# Substitutions in a nanobody against a four-helix bundle protein

The target is a four-helix bundle protein from Pseudomonadota.

Target sequence: MRTPFQRAPIFTVTWDFSVWLLKKTRAAPQDPLAQSLADGALRLLDAITLALKNIDRDDALQDADLLLIQLRLRLRLRLRLAMETEFLNAQQAHYALQQTDAIGRQLGGWRKAQSRAE

Starting nanobody sequence: DVQLQESGGGSVQAGGSLTLSCTASGLTSNYNVMGWYRQAPGKERELIATISSSGSPIYKDSVQGRFIITRDNTGDNTKSTVTLQMNRLKPEDTAVYYCNTTDVKYDVTTWGQGTRVTVSS

The two are predicted to dock like this:
Amino acid sequence: MRTPFQRAPIFTVTWDFSVWLLKKTRAAPQDPLAQSLADGALRLLDAITLALKNIDRDDALQDADLLLIQLRLRLRLRLRLAMETEFLNAQQAHYALQQTDAIGRQLGGWRKAQSRAE
Amino acid sequence: DVQLQESGGGSVQAGGSLTLSCTASGLTSNYNVMGWYRQAPGKERELIATISSSGSPIYKDSVQGRFIITRDNTGDNTKSTVTLQMNRLKPEDTAVYYCNTTDVKYDVTTWGQGTRVTVSS
């Protein structure tokens, strides 16, 4: 049996988004905005991974939700800055926003499924 | 290569409607996001709306509720037609409207030639 988090849709979306964002930031390793975006991607991946590994803990999803809320606020601001400073164009920003929303929807759906299994 | 064909520009009285169309061909993936921009005389080009390959739109606040962007893809996703329905047009909507597409995996952006919209009062 494969580990549950490696098959979870939220892990897949988070992994693909992280790869994409890290590739964008690698081209400008000394740019503070690029560094902030890369850090945000890695923090989100860590939080989702920890939540999936601790699926039986009552507070694991709450911790991931709080970090996701903070990351979404930072990403919305940073993506606007990235678009206005031409680090990302509008289409790239659209894609990034859409991926963070998809991660949030997946986490919400996962939380509902976990509540029913309990 | 990606090719864009825009159409639907013209003149209309304030309060009227126009529909712009943009057909993209030669698309190689479903990671493309298409958009409409406009440039009024003496102003910089500004974003109006973007739409993902799944049909999910994002609008600039100033056009939300008045403009509707939609997208129709071929089954193999090599062609897409994006439509911008512009309602309740105002003289300040007068501009050249540009379609573009960006493949977000390969960072390739293609622009259309532009289509003029004139809204008279």
């Amino acid at each position: 049996m494969r580990t549950p988090f490696q098959r979870a849709p939220i892990f897949t979306v988070t992994w693909d988004f992280s790869v994409w964002l890290l590739k964008k930031t690698r081209a400008a390793p000394q740019d503070p905005l690029a560094q902030s975006l890369a850090d945000g991607a890695l923090r989100l991946l860590d939080a989702i991974t920890l939540a999936l590994k601790n699926i039986d803990r009552d507070d694991a999803l709450q911790d991931a939700d709080l970090l996701l809320i903070q990351l979404r606020l930072r990403l919305r601001l940073r993506l606007r800055l990235a678009m206005e400073t031409e680090f990302l164009n509008a289409q790239q920003a659209h894609y990034a926003l859409q991926q963070t929303d998809a991660i949030g929807r997946q986490l919400g759906g996962w939380r509902k499924a976990q509540s029913r299994a309990e | 290569d990606v090719q864009l064909q825009e159409s639907g520009g013209g003149s209309v009285q304030a309060g009227g409607s126009l529909t712009l169309s943009c057909t993209a061909s030669g698309l190689t993936s479903n990671y493309n996001v298409m958009g409409w921009y406009r440039q009024a005389p003496g102003k910089e080009r500004e974003l109006i709306a973007t739409i993902s390959s799944s049909g999910s739109p994002i609008y600039k606040d100033s056009v939300q509720g008045r403009f509707i962007i939609t997208r129709d893809n071929t089954g193999d996703n090599t062609k897409s037609t994006v439509t911008l329905q512009m309602n309740r047009l105002k003289p300040e909507d007068t501009a050249v409207y540009y379609c573009n597409t960006t493949d977000v995996k390969y960072d390739v952006t293609t622009w259309g030639q532009g289509t003029r919209v004139t809204v008279s009062s």

All structures and binding outcomes here are predictions from modelled interfaces, not measurements.

## Trial 1: S54D

With S54D in CDR2, the nanobody is predicted to be a tighter partner for the target. Serine and aspartate both hydrogen-bond to target Q98, so the contacts alone do not explain the gain, although a charged acceptor may make a stronger bond. The variant becomes the incumbent, the best design so far and the basis for the next substitution.

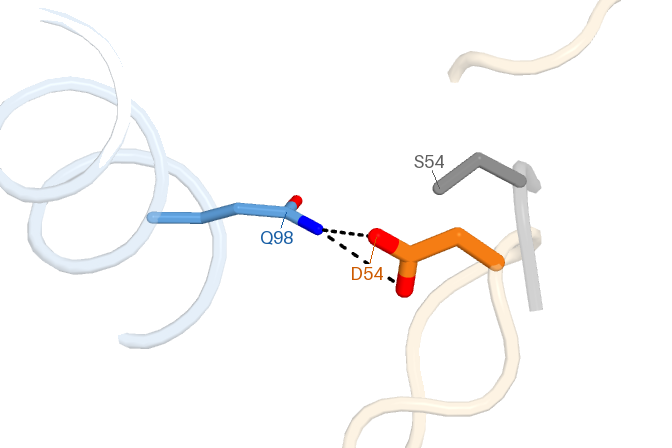
S54D beside target Q98, with the old side chain in gray, the new one in orange and the target's residues in blue. Here and below, any dashes link polar atoms that lie close in one sampled model; only those that persist from model to model count as bonds in the text.

## Trial 2: V33N

Relative to the incumbent, V33N is expected to be very detrimental to binding. This CDR1 valine rests against target Q91 and H94, whereas the asparagine variant cannot be placed reliably on the target. A polar amide is probably a poor replacement for a compact nonpolar surface. Valine stays.

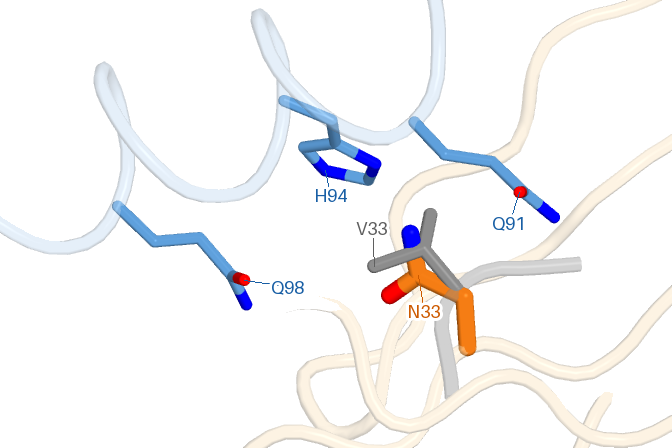
V33N with target Q91, H94 and Q98.

## Trial 3: T50V

The T50V variant is predicted to bind far more loosely than the incumbent. In CDR2, valine preserves threonine's packing against target A90, Q91 and H94 but cannot make its hydrogen bond to H94. Binder V33 and S52 also lose contact with that histidine. Because valine and threonine have nearly the same shape, the missing hydroxyl is the probable cause, and threonine is retained.

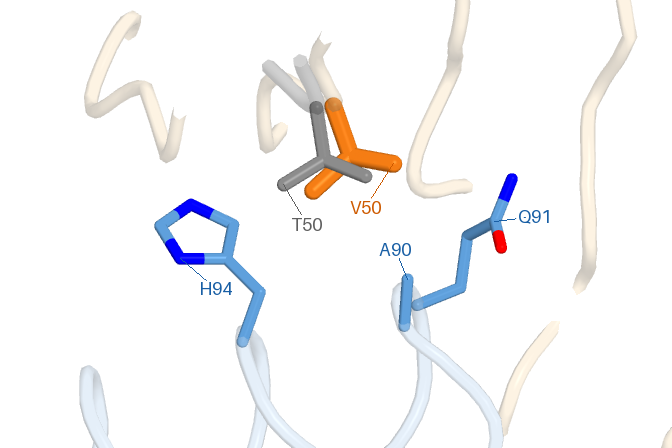
T50V with target A90, Q91 and H94.

## Trial 4: G35S

The predicted affinity of G35S comes out far behind the incumbent's. The CDR1 glycine only grazes target Q91, yet serine leaves the complex without a dependable model. There may be no room for a side chain here, so glycine remains.

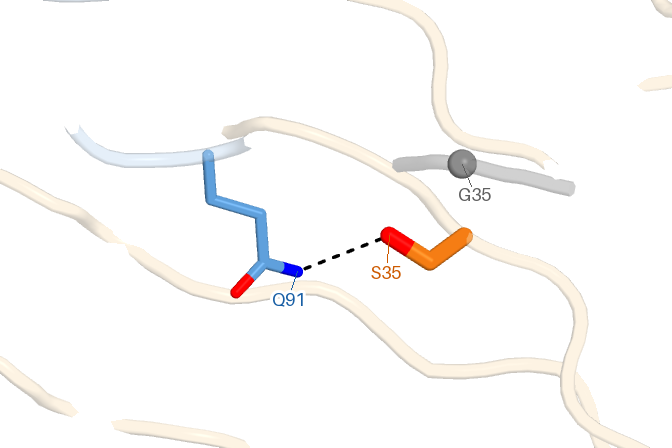
G35S near target Q91.

## Trial 5: S52T

If S52T is introduced, the target is expected to find the nanobody an essentially unchanged partner. The CDR2 serine touches target H94 and hydrogen-bonds to target Q98, while threonine simply packs against both.

Elsewhere, binder D54 gains packing with target Q98, and binder V104 gains packing with target W20 and a backbone hydrogen bond to target K24. Binder V33 loses contact with target H94, however, and binder L47 and T50 with target A90. These changes plausibly cancel, and the incumbent keeps serine.

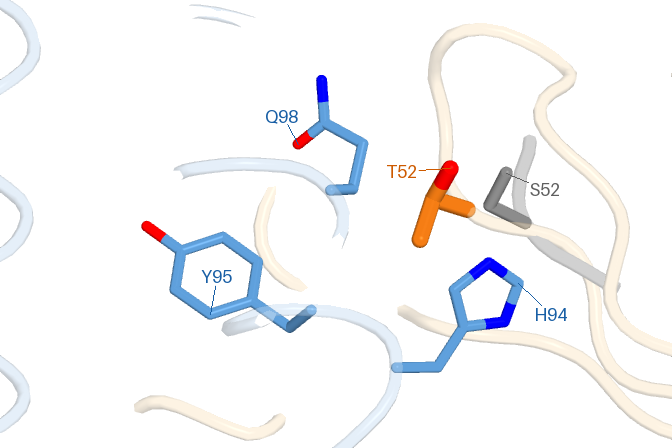
S52T with target H94, Y95 and Q98.

## Trial 6: D54K

D54K is predicted to harm binding severely relative to the incumbent. Aspartate hydrogen-bonds to target Q98, but lysine yields no convincing bound arrangement. Its length, reversed charge and inability to accept a hydrogen bond could each contribute. Aspartate stays.

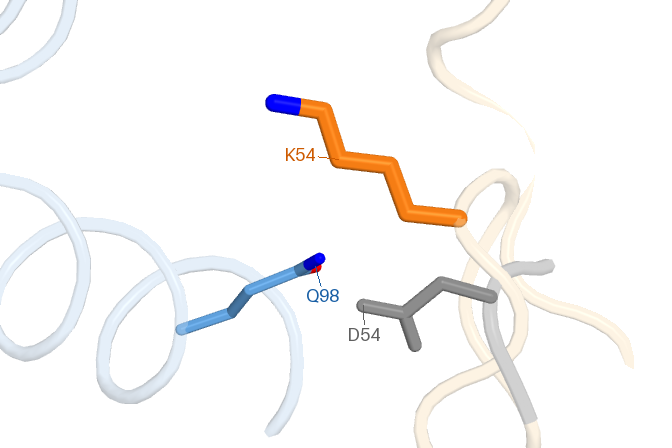
D54K beside target Q98.

## Trial 7: T102Q

T102Q gives a binder that is modelled as tighter than the incumbent. Threonine at this CDR3 position lies against target Q91. Glutamine keeps that contact and adds a hydrogen bond to N89 in a target loop, presumably because its amide reaches farther.

Binder V33 also gains a backbone hydrogen bond to target Q91 and packing with target Y95, and binder D54 settles against target Q98. These gains appear to outweigh the loss of binder S52's hydrogen bond to target Q98 and of packing by binder T50 and V104 against target A90 and Q91, respectively. The incumbent now carries S54D and T102Q.

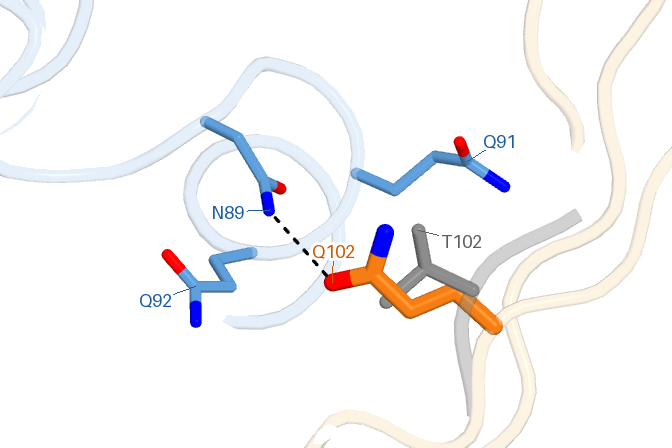
T102Q with target N89, Q91 and Q92.

## Trial 8: S52L

With S52L built in, the nanobody is predicted to be a far looser partner. Serine now touches target H94, and leucine extends this contact to target Y95 and Q98. However, binder V33 parts from target H94 and Y95, and binder V104 from target W20. The bulkier residue seems to win its contacts at the expense of the wider fit, and it is not adopted.

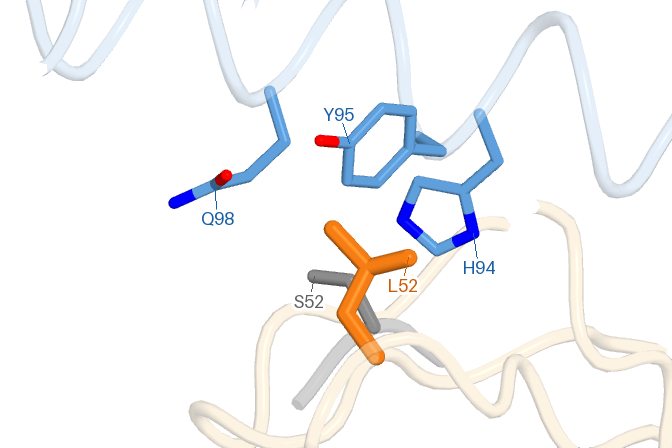
S52L with target H94, Y95 and Q98.

## Trial 9: N100F

Compared with the incumbent, N100F is expected to be highly detrimental to binding. The CDR3 asparagine hydrogen-bonds to target Q91, and with phenylalanine no trustworthy pose emerges. The ring cannot replace that bond and may crowd a polar site, so asparagine is kept.

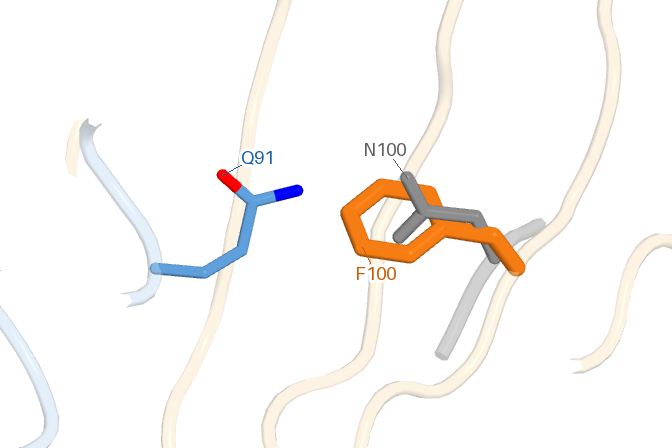
N100F beside target Q91.

## Trial 10: S56H

The S56H variant is predicted to be a looser binder than the incumbent. With either residue, this CDR2 position makes a backbone hydrogen bond to target H94, leaving the decline unexplained by the contacts. Serine remains.

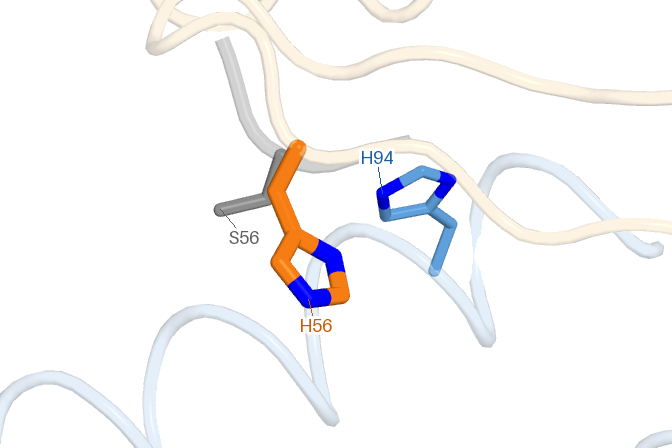
S56H beside target H94.

## Trial 11: K105V

Set against the incumbent, K105V comes out behind in computed affinity. Both lysine and valine at this CDR3 position merely brush target W20. Nearby, binder V104 exchanges packing with target W20 for target Q91, and binder Y31 loses contact with target Y95. The effect may therefore be indirect, through a shift of the loop. Lysine stays.

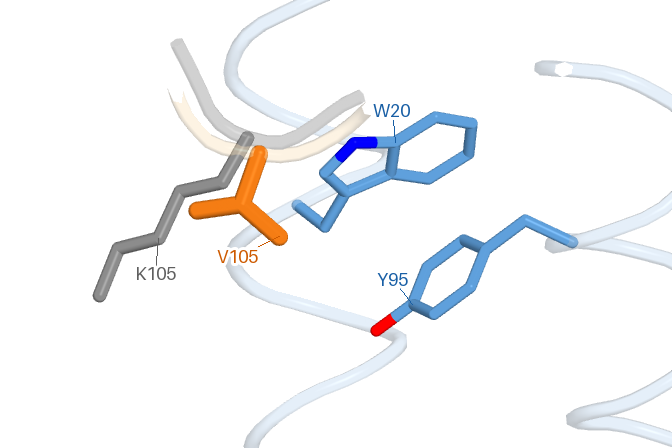
K105V with target W20 and Y95.

## Trial 12: V33H

If V33H is introduced, the target is expected to find a much looser partner. In the incumbent, valine nestles among target Q91, H94 and Y95 and makes a backbone hydrogen bond to Q91. The histidine variant has no well-defined placement. Together with V33N, this suggests a site suited to a small nonpolar residue, and valine is retained.

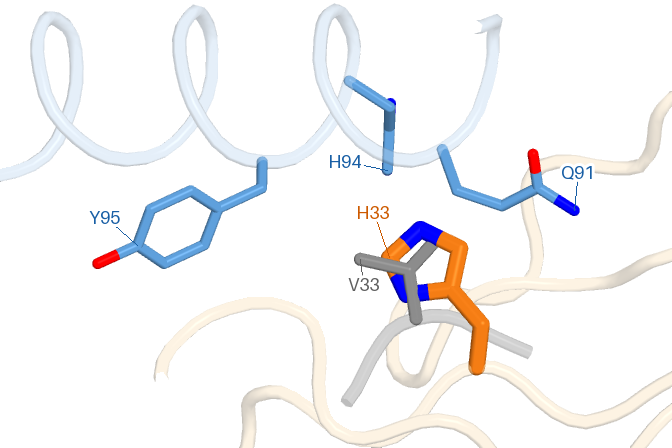
V33H with target Q91, H94 and Y95.

## Trial 13: D54N

D54N is predicted to be detrimental to binding relative to the incumbent. By this stage, aspartate forms a salt bridge with target R105 as well as hydrogen-bonding to and packing against target Q98. Asparagine makes only glancing contact with Q98, although binder S52 regains its hydrogen bond there. Since the two side chains are similar in size, the comparison points to the negative charge, and aspartate is kept.

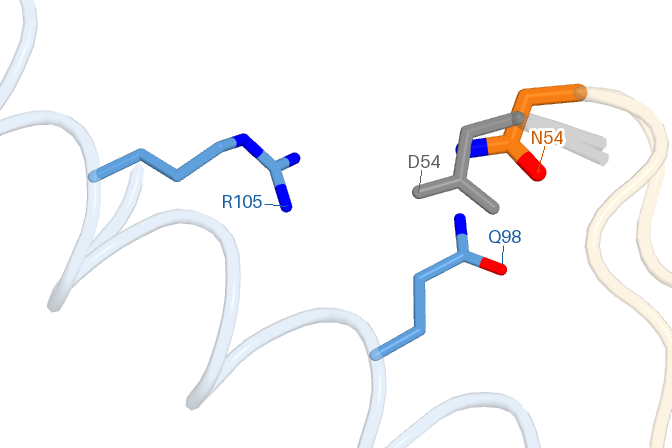
D54N with target Q98 and R105.

## Trial 14: V104N

V104N produces a binder that is modelled as far looser than the incumbent. The CDR3 valine fits against target W20, Q92 and Y95, with backbone hydrogen bonds to target W20 and K24. Asparagine retains only the bond to W20 and the packing with Y95.

Binder N32 gains contacts with target Y95 and Q98, but binder Y31 loses target Y95, and binder Y37 and T50 lose target Q91. A polar amide probably suits this largely aromatic patch poorly. Valine stays.

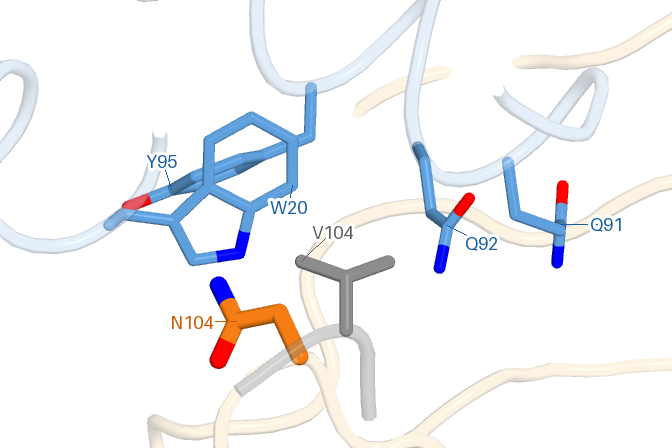
V104N with target W20, Q91, Q92 and Y95.

## Trial 15: D54F

The modelled affinity of D54F falls far behind the incumbent's. Where aspartate engages target Q98 and R105, phenylalanine gives no reliable complex. Aspartate, which is retained, has now outperformed serine, lysine, asparagine and phenylalanine, consistent with a preference for negative charge near the target's arginine.

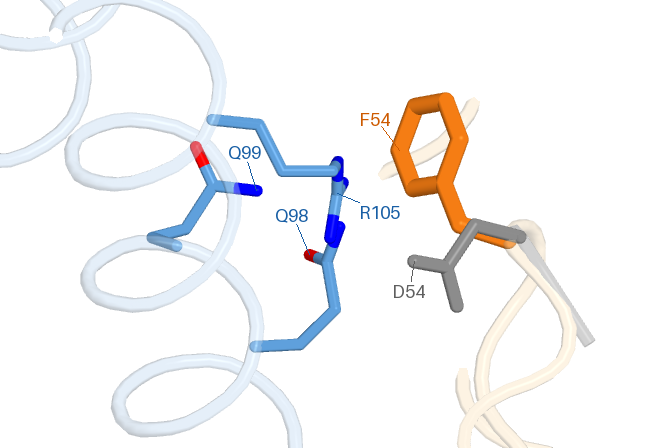
The D54F variant laid onto the earlier design's pose, with target Q98, Q99 and R105.

## Trial 16: V104L

With V104L in place, the nanobody is predicted to be a far weaker partner. Valine sits among target W20, Q92 and Y95, whereas the leucine variant cannot be positioned with confidence. Leucine is also nonpolar, so the site appears to need valine's compact, beta-branched shape as well as its hydrophobicity. The incumbent stands.

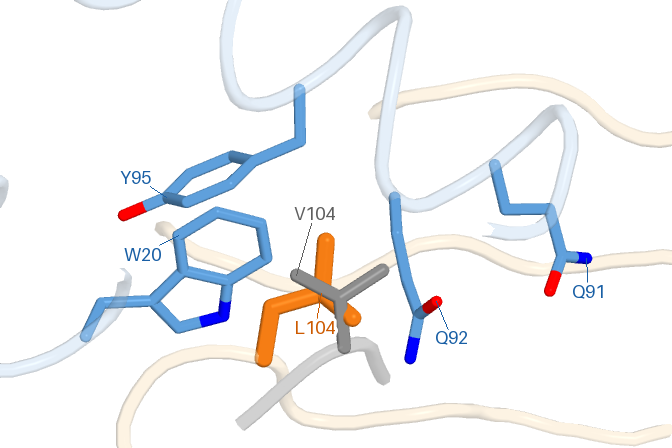
V104L with target W20, Q91, Q92 and Y95.

## Trial 17: I58K

Relative to the incumbent, I58K is expected to be very damaging to binding. The CDR2 isoleucine leans on target H94, and lysine leaves the binding geometry uncertain. A flexible, charged chain may support the histidine ring less well than a branched hydrocarbon. Isoleucine remains.

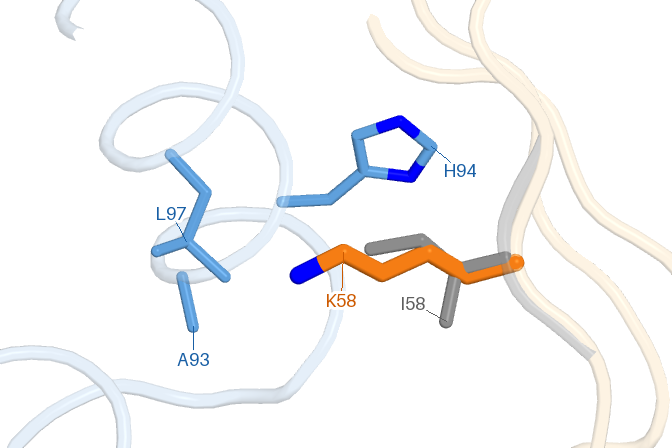
The I58K variant laid onto the earlier design's pose, with target A93, H94 and L97.

## Trial 18: T50P

The T50P variant is predicted to bind much more loosely than the incumbent. Proline still touches target H94 but loses threonine's hydrogen bond to it, along with the packing against target Q91. Binder S52 trades packing with target H94 for a backbone hydrogen bond, and binder D54 disengages from target Q98. As with T50V, the hydroxyl is probably missed, and proline may also distort the backbone. Threonine stays.

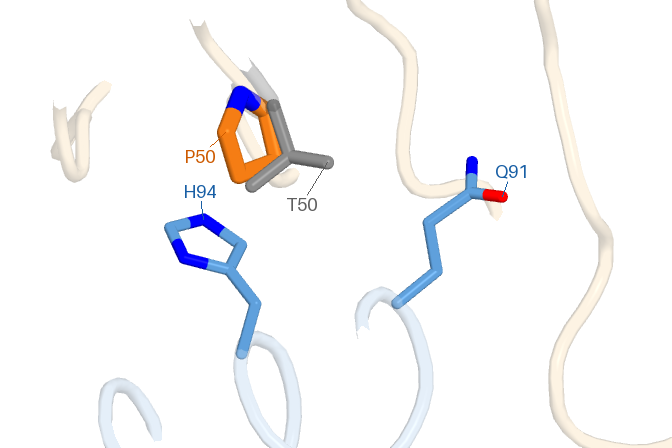
T50P with target Q91 and H94.

## Trial 19: T28I

The predicted affinity of T28I comes out ahead of the incumbent's. Neither residue at this CDR1 position touches the target consistently, so the contacts offer no explanation, and an effect on loop shape is only a possibility. The substitution is carried forward.

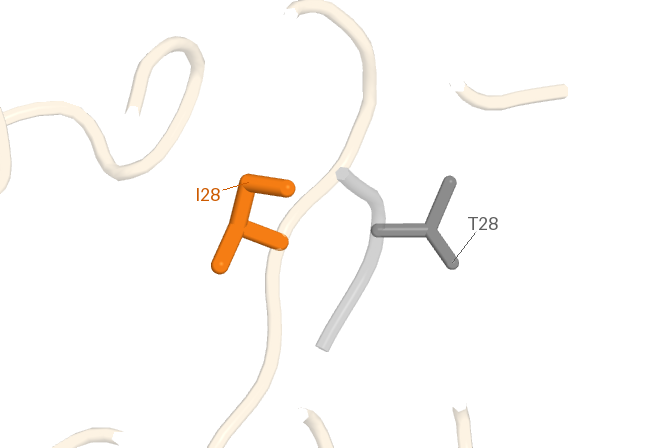
T28I, with the old binder laid onto the new pose and no target residue close enough to be drawn.

## The design with T28I, S54D and T102Q

The best design overall combines T28I, S54D and T102Q. It is predicted to bind far better than the starting nanobody, and its interface is modelled with moderate confidence.

Final sequence: DVQLQESGGGSVQAGGSLTLSCTASGLISNYNVMGWYRQAPGKERELIATISSDGSPIYKDSVQGRFIITRDNTGDNTKSTVTLQMNRLKPEDTAVYYCNTQDVKYDVTTWGQGTRVTVSS

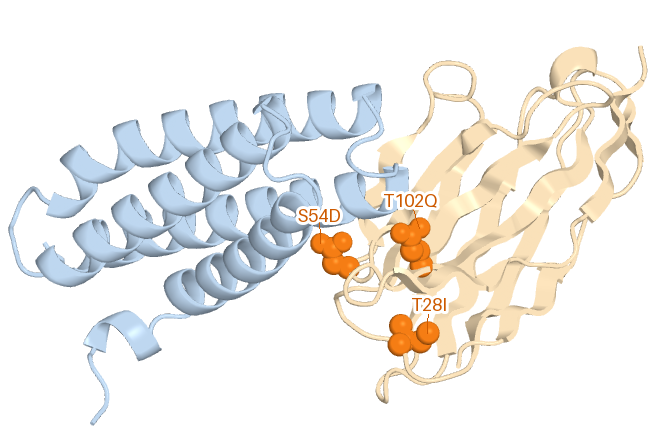
The final complex, with the target in pale blue, the binder in pale orange and the side chains from T28I, S54D and T102Q as orange spheres.

## What the target wants from a binder

The predictions favor a close fit along the target helix bearing Q91, H94, Y95 and Q98. Binder Y37 and N100 hydrogen-bond to target Q91, while binder V33, T50 and I58 gather around target H94. Binder V104 covers target W20 and Y95, and binder D107 pairs with target K24, although positions 37 and 107 are untested.

Among the residues tried, the preferred side chains are compact and nonpolar at binder positions 33 and 104, hydrophobic at 58, hydroxyl-bearing at 50 and small at 52. At the edges, the predictions favor aspartate at 54, near target Q98 and R105, and glutamine at 102, within reach of target N89. They also prefer isoleucine at 28, serine at 56 and lysine at 105, for less evident reasons.

The predictions argue against adding bulk at binder positions 35 and 100, going as large as leucine at 52 or 104, placing polar groups at 33, 58 or 104, and removing the hydroxyl at 50 or the negative charge at 54. Overall, they favor preserving the center of this interface and adding complementary polar contacts around its rim.